Researcher: How does a helical binder grip an open beta sheet, where nonpolar and aromatic side chains lie among charged ones? That is the problem posed by this site on small ribosomal subunit protein bS6 from Ignavibacteriota.

The target sequence is: MIKKDYESYIILDGNFEDAQIEEIIKKYEALFKKLNAEVNEIERIGRRRMAYPINKKQNGFYVCFNIVAPAEVIAKVERAYRLDENIMRYLTIYMSKKELEAKSKHLKRKVMMAEAAKIEAEKTEAEKSEPENMESEPETSAELSPGE

The starting design, an 80-residue minibinder, is: SDEERRFIRDAQEFIATLLEPNPDIGQDPHEEFAKIQQMAPEALEDDEGPAAAALRRFVVERLAALVRLIFSNIRELINQ

Predicted structure:
Amino acid sequence: MIKKDYESYIILDGNFEDAQIEEIIKKYEALFKKLNAEVNEIERIGRRRMAYPINKKQNGFYVCFNIVAPAEVIAKVERAYRLDENIMRYLTIYMSKKELEAKSKHLKRKVMMAEAAKIEAEKTEAEKSEPENMESEPETSAELSPGE
Amino acid sequence: SDEERRFIRDAQEFIATLLEPNPDIGQDPHEEFAKIQQMAPEALEDDEGPAAAALRRFVVERLAALVRLIFSNIRELINQ
């Protein structure tokens, strides 16, 4: 059985309470797992005003499931989305090899930037806790490249 | 294929819910969507020849990329 990577987007009513949103997310996580899909990540993108109302609702809550599964599993879950009144819109995107590589490169760069920012914050905190009589420049300027 | 044509219709509807008239999302997603909408009618035709299949695949790929671009912009706005 050939499995492929997908991003499964759904739009929930943004006026739902967080607990209700979590119940719906858990429902579909369980459905994916029951169908033997791998759920690699669940992104709670958050609330955003939609460009136009759906069923008199203007606010959406956006979720993305990062899934590895056969195409038949995606079709079954999309059927469940279509029948569920809580799912205002959905769209499933196949992730090609090119797109997976771009996503991986972006994530790697983001992790590097977060670690660099953490090191810079720790250095700044250490400088503040030391006396101002420290006059020399840091010798690690190559490691202090804050850009990219 | 019928699945590709269905995706093209569904993705256009989905993107329409995401796009705003204001500049929060940026000009580029609106321009890209307009270009895709010009190609979509031909891609939706019931024609399985090699040229039609290639156009349809091209439109599918551009719509998928546009959805990802829009969500990348949305994620940045929410995280600010």
């Amino acid at each position: 059985m050939i499995k492929k990577d997908y991003e499964s987007y759904i739009i929930l009513d943004g006026n739902f309470e967080d607990a209700q949103i979590e119940e719906i997310i858990k429902k579909y996580e369980a459905l994916f797992k029951k169908l033997n899909a791998e759920v690699n990540e669940i992104e709670r993108i958050g609330r955003r005003r939609m460009a136009y109302p759906i069923n008199k609702k203007q606010n959406g809550f956006y979720v993305c499931f990062n899934i590895v599964a056969p195409a038949e599993v995606i079709a079954k879950v999309e059927r469940a989305y279509r029948l569920d009144e809580n799912i205002m819109r959905y769209l499933t995107i196949y992730m090609s090899k090119k797109e997976l590589e771009a996503k991986s490169k972006h994530l790697k760069r983001k992790v590097m930037m977060a670690e660099a920012a953490k090191i810079e914050a720790e250095k700044t905190e250490a400088e503040k806790s030391e006396p101002e009589n420290m006059e020399s420049e840091p010798e690690t300027s190559a490691e202090l490249s804050p850009g990219e | 294929s019928d699945e590709e044509r269905r995706f093209i219709r569904d993705a256009q509807e989905f993107i329409a819910t995401l796009l705003e008239p204001n500049p929060d999302i940026g000009q580029d997603p609106h321009e890209e969507f307009a270009k895709i909408q010009q190609m979509a009618p031909e891609a939706l035709e019931d024609d399985e020849g090699p040229a039609a299949a290639a156009l349809r695949r091209f439109v599918v790929e551009r719509l998928a990329a546009l959805v990802r671009l829009i969500f990348s912009n949305i994620r940045e706005l929410i995280n600010q």

Modeller: Its first and third helices lie across the sheet. All the structures and effects we discuss come from computation, not from experiment. Each variant is built on the best design so far and compared with it.

Researcher: Take binder Arg75 to Met. In the third helix, that arginine forms a salt bridge with target Glu43.

Modeller: The substitution is expected to hurt, so Arg75 stays. Methionine rests against target Ile45, but the salt bridge is gone and binder Ile78 loses touch with Ile45. The new nonpolar contact probably cannot repay those losses.

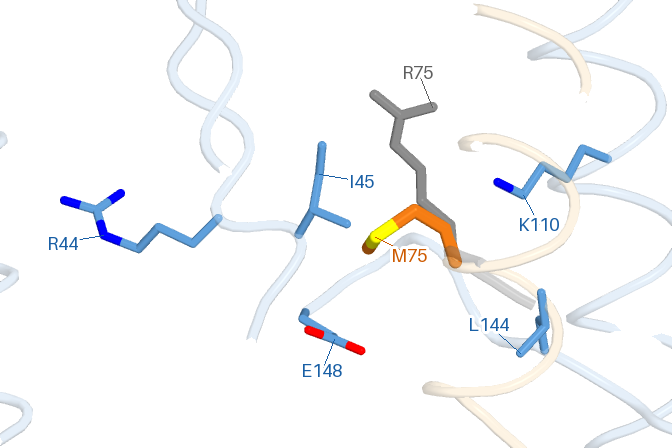
Binder Arg75 to Met near target Ile45, with the old binder overlaid on the new pose, the old side chain gray, the new one orange and target residues blue. Throughout, dashed lines are the polar contacts of just the one model drawn; some don't hold up in repeat predictions, and the text doesn't count them.

Researcher: What about Phe14 to Trp in the first helix? The phenylalanine sits against target Tyr9, Ile11, Arg89, Tyr90 and Leu91.

Modeller: Predicted affinity is much lower, and Phe14 is kept. Tryptophan touches the same residues and adds a hydrogen bond to the backbone of target Tyr90, while binder Thr17 loses target Tyr52. The contacts hardly explain so large a drop, though the bigger ring may fit awkwardly.

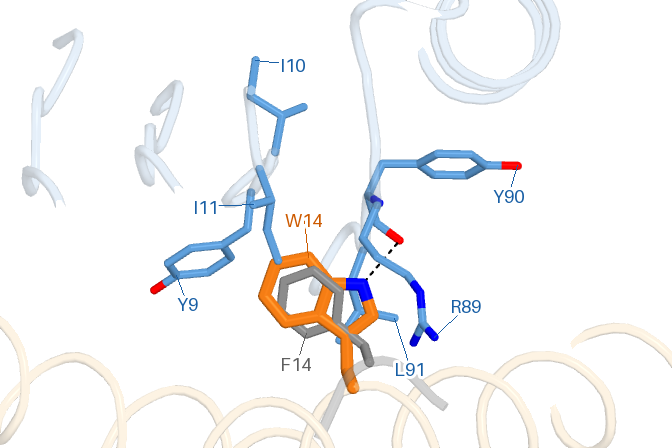
Binder Phe14 to Trp among target Tyr9, Ile11, Arg89, Tyr90 and Leu91.

Researcher: And Phe71 to Met? This third-helix ring contacts target Tyr9, Ile45 and Tyr62.

Modeller: Computed binding goes up, making this the best design so far. Methionine keeps Tyr9 and Ile45 but not Tyr62. Elsewhere, binder Glu76 meets target Lys110, and binder Phe14 loses target Arg89 and Tyr90. A flexible nonpolar chain may settle onto the sheet more easily than a rigid ring, though the contacts alone show no clear advantage.

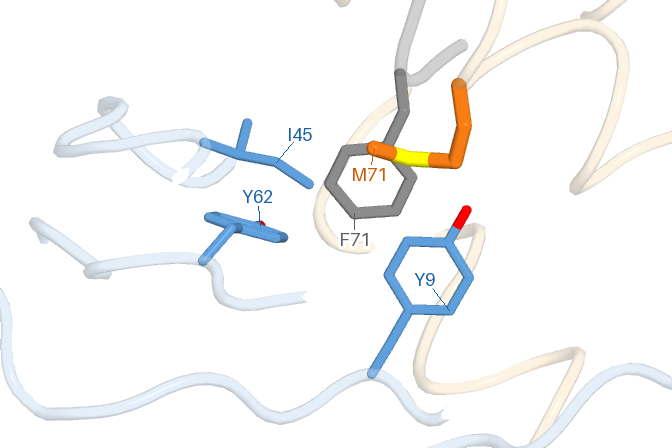
Binder Phe71 to Met beside target Tyr9, Ile45 and Tyr62.

Researcher: Suppose Ala64 to Trp comes with Val67 to Ile. Both third-helix residues touch target Ile93, and the valine also touches target Leu91.

Modeller: The pair is strongly disfavored by the calculation and is dropped. Ile67 keeps the valine's partners, while Trp64 adds contact with target Tyr94 and a hydrogen bond to its backbone. Binder Arg68 loses its own bond to that backbone, and binder Glu76 leaves target Lys110. Extra bulk may keep the helix from lying close, but neither substitution can be singled out.

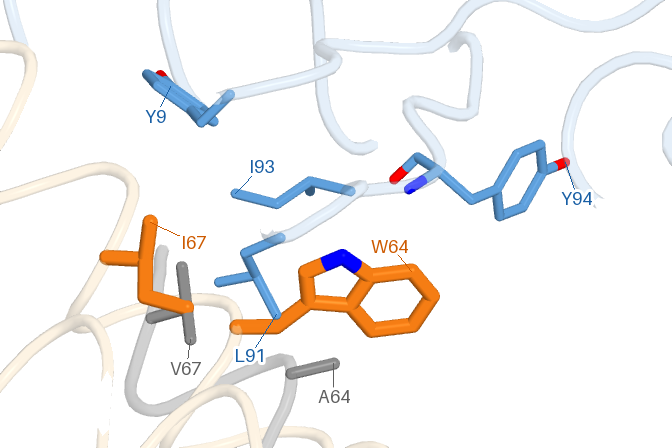
Binder Ala64 to Trp and Val67 to Ile by target Leu91, Ile93 and Tyr94.

Researcher: How about Pro21 to Leu with Leu77 to Ala? The proline, at the end of the first helix, grazes target Ala51. The leucine, in the third, has no consistent partner.

Modeller: Predicted affinity is higher, and both join Met71 in the best design so far. The binder repositions, bringing Leu21 against target Gln58 and Asn59, and Ala77 against target Arg48. Binder Phe14 regains target Arg89 and Tyr90, and binder Thr17 hydrogen-bonds to Arg89, although binder Glu13 loses its salt bridge there. Better seating against the target's loops may be the reason, but the credit belongs to the pair.

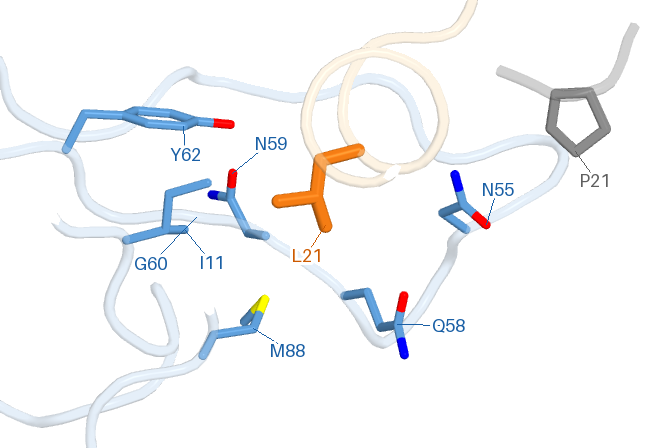
Binder Pro21 to Leu near target Gln58 and Asn59, with the old binder overlaid on the new pose.

Researcher: Consider Glu13 to Gln with Leu18 to Tyr, both in the first helix. The glutamate only brushes target Arg89, while the leucine lies against target Ile11 and Tyr62.

Modeller: Computed binding goes down sharply, so neither is kept. Gln13 still just brushes Arg89, and Tyr18 loses Ile11 and scarcely reaches Tyr62. The binder moves, breaking contacts that include the salt bridge from its Arg68 to target Glu7. Tyrosine may be too large here, though the lost charge at position 13 could also matter.

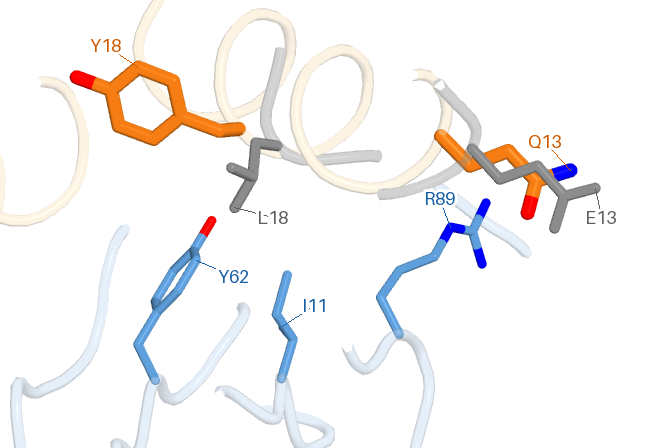
Binder Glu13 to Gln and Leu18 to Tyr with target Ile11, Tyr62 and Arg89.

Researcher: What do Glu4 to Leu and Glu20 to Ser do? Neither first-helix glutamate has a lasting contact with the target.

Modeller: Predicted affinity is about the same, so the glutamates remain. The replacements find no partners either, which probably explains why removing two negative charges matters so little.

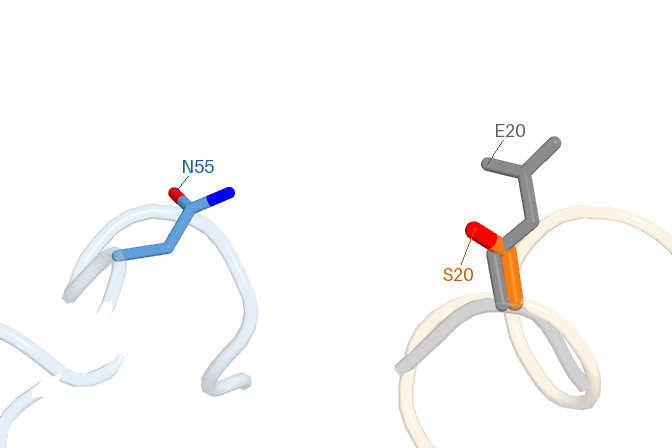
Binder Glu20 to Ser near target Asn55.

Researcher: And binder Leu21 to Ile, where the leucine meets target Gln58 and Asn59?

Modeller: The calculation has no real preference, and leucine stays. Isoleucine meets the same two residues, suggesting that this loop is indifferent to where the side chain branches.

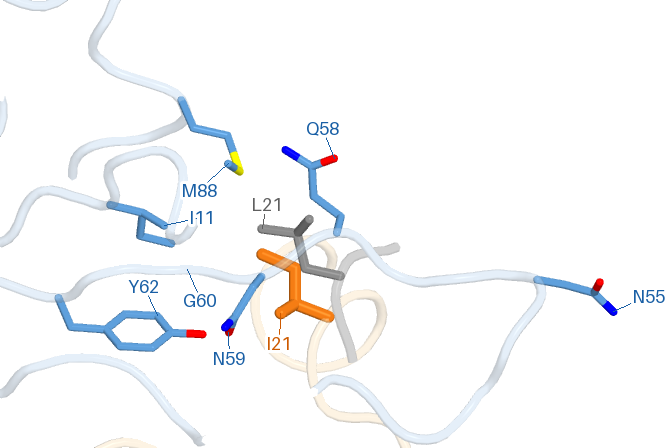
Binder Leu21 to Ile beside target Gln58 and Asn59.

Researcher: What about binder Glu20 to Gln? The glutamate has no regular partner on the target.

Modeller: Computed binding holds level, and the substitution is not adopted. Glutamine makes no persistent contact either, so the charge here appears unimportant.

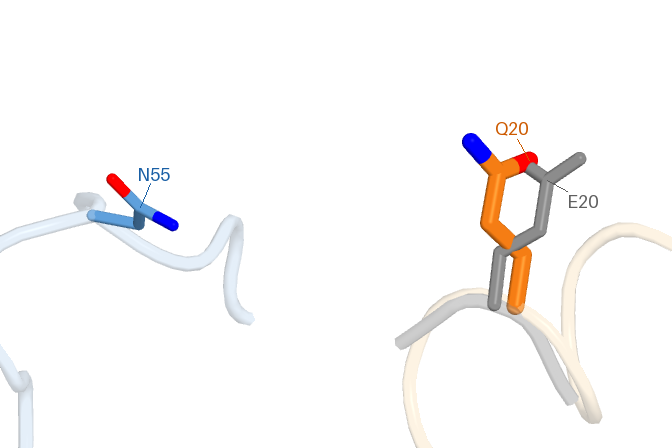
Binder Glu20 to Gln near target Asn55.

Researcher: Glu61 to Arg reverses a charge in the third helix, at a residue that does not reliably touch the target. What follows?

Modeller: It is expected neither to help nor to hurt, so Glu61 remains. Arginine forms no durable pairing, presumably because this position lies outside the main interface.

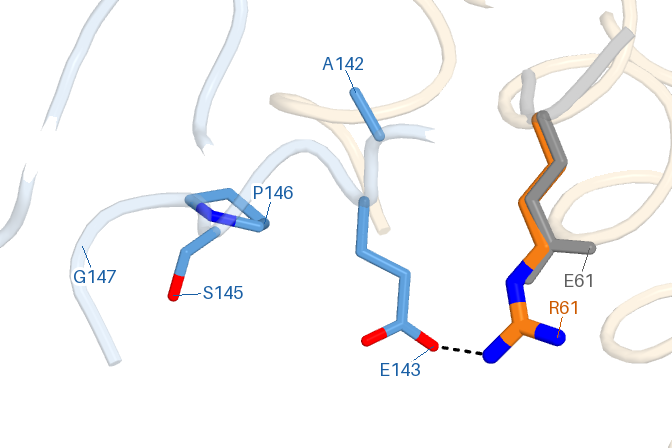
Binder Glu61 to Arg near the target's tail, including Glu143 and Ser145.

Researcher: And Arg6 to Ile in the first helix? It started near the like charge of target Arg82, but has no stable contact in the best design so far.

Modeller: Predicted affinity is essentially unchanged, and Arg6 stays. Isoleucine also engages nothing, and there was probably little repulsion left to relieve.

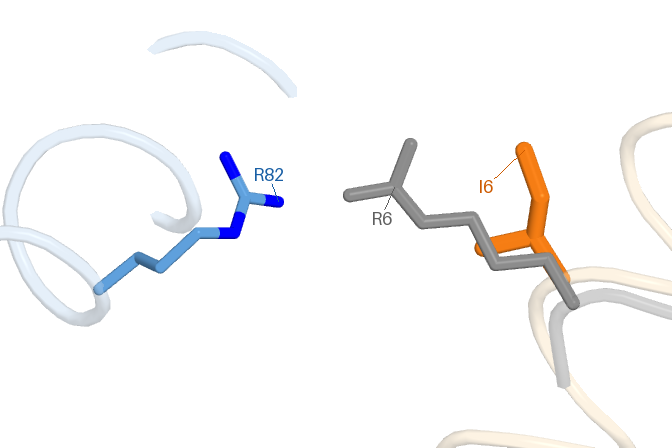
Binder Arg6 to Ile near target Arg82.

Researcher: What of binder Leu18 to Ala, shortening the side chain that contacts target Ile11 and Tyr62?

Modeller: Computed binding barely moves, and leucine is retained. Alanine gives up both contacts, and binder Met71 loses target Ile45. However, binder Thr17 gains target Met88, and binder Glu13 gains a backbone hydrogen bond with target Arg89. These adjustments may compensate, so the position seems to tolerate a small residue.

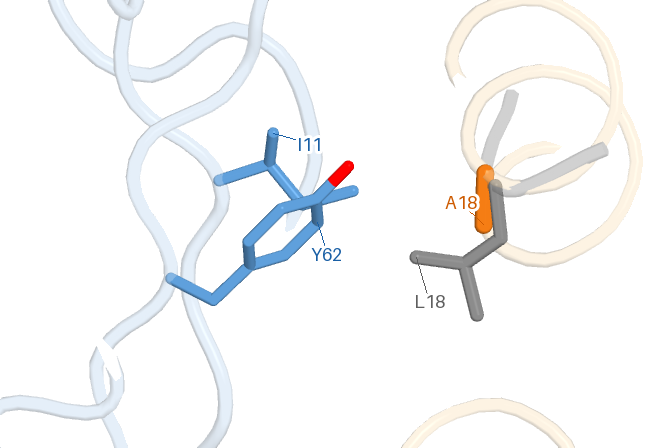
Binder Leu18 to Ala opposite target Ile11 and Tyr62.

Researcher: Take Glu4 to Asn in the first helix with Arg57 to Lys in the third. Neither original residue holds on to the target.

Modeller: The calculation rates the variant about equal, so it is set aside. Both new residues stay unengaged, which likely accounts for the result, although binder Leu21 slips off target Asn59.

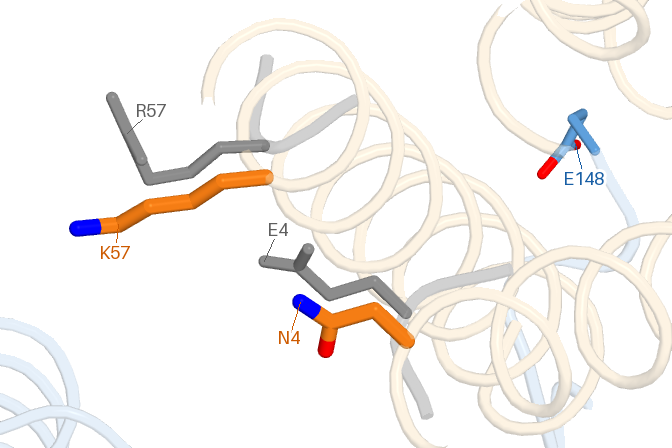
Binder Glu4 to Asn and Arg57 to Lys, shown with target Glu148.

Researcher: How does Ala11 to Lys fare with Met71 to Phe? The first-helix alanine touches target Leu91, and the methionine now contacts target Tyr9, Ile45 and Tyr62.

Modeller: Together they are expected to hurt a great deal, and both are discarded. Each keeps its predecessor's partners, but the binder shifts and its Phe7 loses target Leu91 and Ile93. Phenylalanine was already the less favored choice at 71, and a long, charged lysine probably suits the nonpolar patch poorly. Their shares cannot be separated.

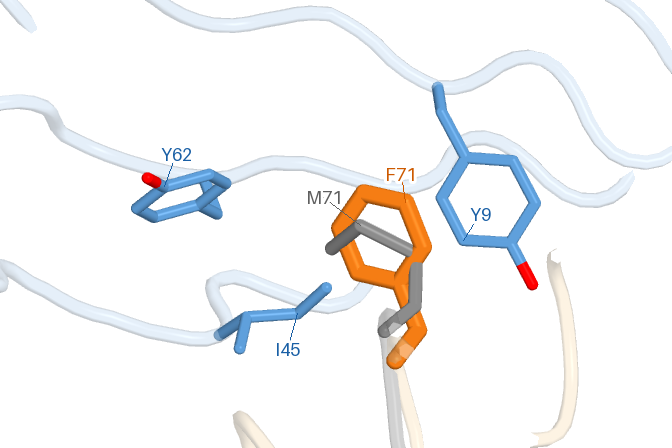
Binder Met71 to Phe among target Tyr9, Ile45 and Tyr62.

Researcher: What about binder Glu20 to Asn with Leu21 to Gln? The glutamate lacks a partner, and the leucine lies against target Gln58 and Asn59.

Modeller: Predicted affinity stays much as it was, and the pair is not carried forward. Asn20 hydrogen-bonds to target Gln58, while Gln21 touches that residue and bonds to its backbone and to target Tyr62. Such bonds may merely replace those the polar groups would make with water.

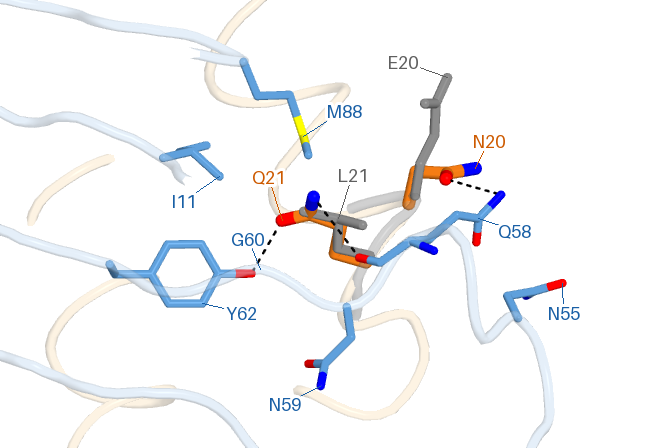
Binder Glu20 to Asn and Leu21 to Gln near target Gln58, Asn59 and Tyr62.

Researcher: And Asn22 to Trp, in the loop after the first helix? The asparagine hydrogen-bonds to target Arg48 and Tyr62.

Modeller: Computed binding shows no real change, so Asn22 stays. Tryptophan leans on the same two residues, and binder Leu21 gains target Tyr62 and Met88. Meanwhile, binder Ala77 and Ile78 lose Arg48, and binder Met71 loses target Ile45. The gains and losses appear to cancel.

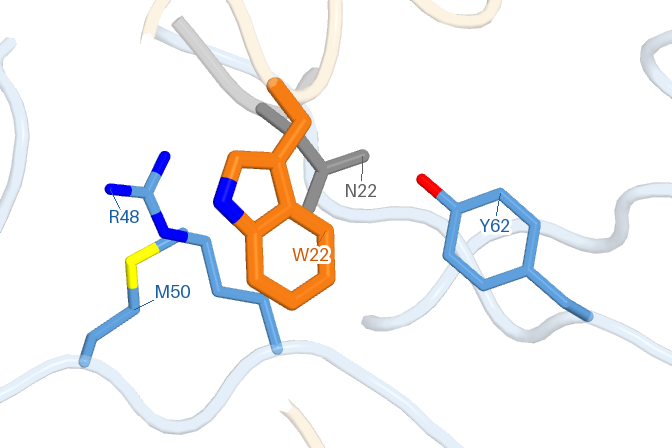
Binder Asn22 to Trp beside target Arg48 and Tyr62.

Researcher: Suppose Asp24 to Asn comes with Ala77 to Leu. The binder's loop aspartate forms a salt bridge with target Arg48, which the alanine also touches.

Modeller: The pair is neither favored nor disfavored by the calculation, and is not kept. Asn24 lets go of the target, while Leu77 contacts Arg48. Either this peripheral salt bridge is worth little or the leucine makes up for it.

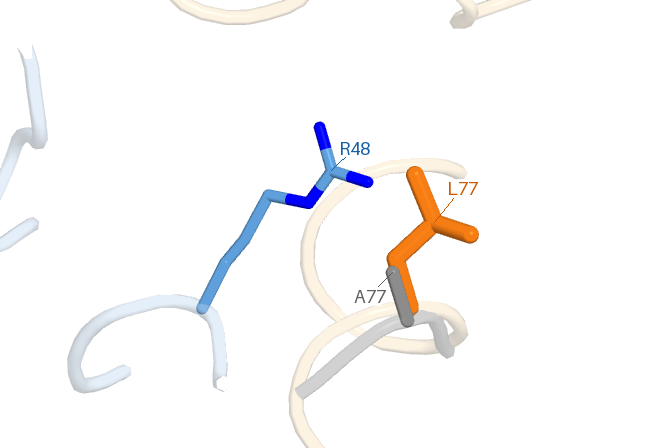
Binder Ala77 to Leu beside target Arg48.

Researcher: What about Arg68 to Asn? This third-helix arginine forms a salt bridge with target Glu7.

Modeller: Predicted affinity is about the same, and Arg68 remains. Asparagine only skims target Glu7, Tyr9 and Ile93, while binder Arg75 gains a hydrogen bond to Tyr9. That bond may offset the loss, or the bridge may contribute little.

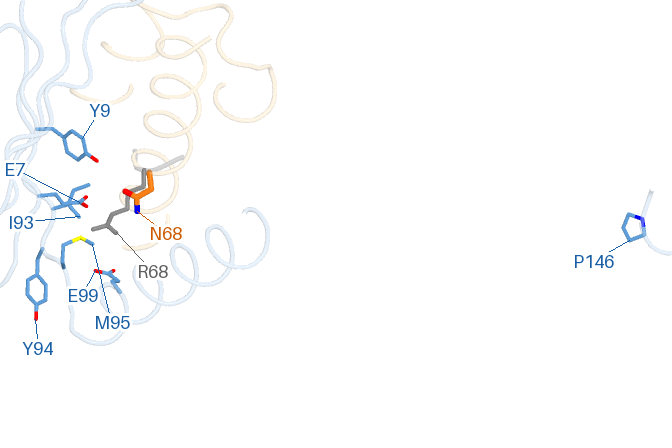
Binder Arg68 to Asn near target Glu7, Tyr9 and Ile93.

Researcher: Which design comes out best overall?

Modeller: The one combining Phe71 to Met, Pro21 to Leu and Leu77 to Ala. Its predicted binding is far better than the starting design's, and its interface is modelled with confidence.

Its sequence is: SDEERRFIRDAQEFIATLLELNPDIGQDPHEEFAKIQQMAPEALEDDEGPAAAALRRFVVERLAALVRLIMSNIREAINQ

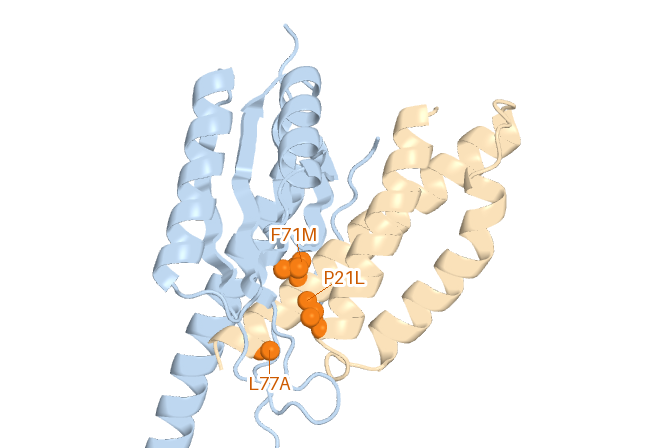
The final complex, with the target pale blue, the binder pale orange and the side chains that differ from the start as orange spheres.

Researcher: So what does this target want from a binder?

Modeller: The predictions favor close nonpolar coverage of the sheet. Binder Phe7, Ala11, Ala64 and Val67 cover target Leu91 and Ile93, while binder Phe14 spans target Tyr9, Ile11 and the stretch from Arg89 to Leu91. Binder position 14 prefers phenylalanine to tryptophan, and 71 prefers flexible methionine to phenylalanine. At the edge, they favor binder Arg75 paired with target Glu43, beside binder Ile78 on target Ile45.

The target's loops look more accommodating. Binder Leu21 and Ala77 are favored together, but isoleucine serves equally at 21, and position 22 accepts either a polar or an aromatic residue. The salt bridges from binder Asp24 and Arg68 appear replaceable, and substitutions at binder 4, 6, 20, 57 and 61 offer little.

Above all, the predictions argue against added bulk on the sheet. Every strongly disfavored variant enlarges a side chain facing it, at binder 14, at 18, at 64 and 67, or at 11 and 71, although only position 14 is enlarged without an accompanying substitution.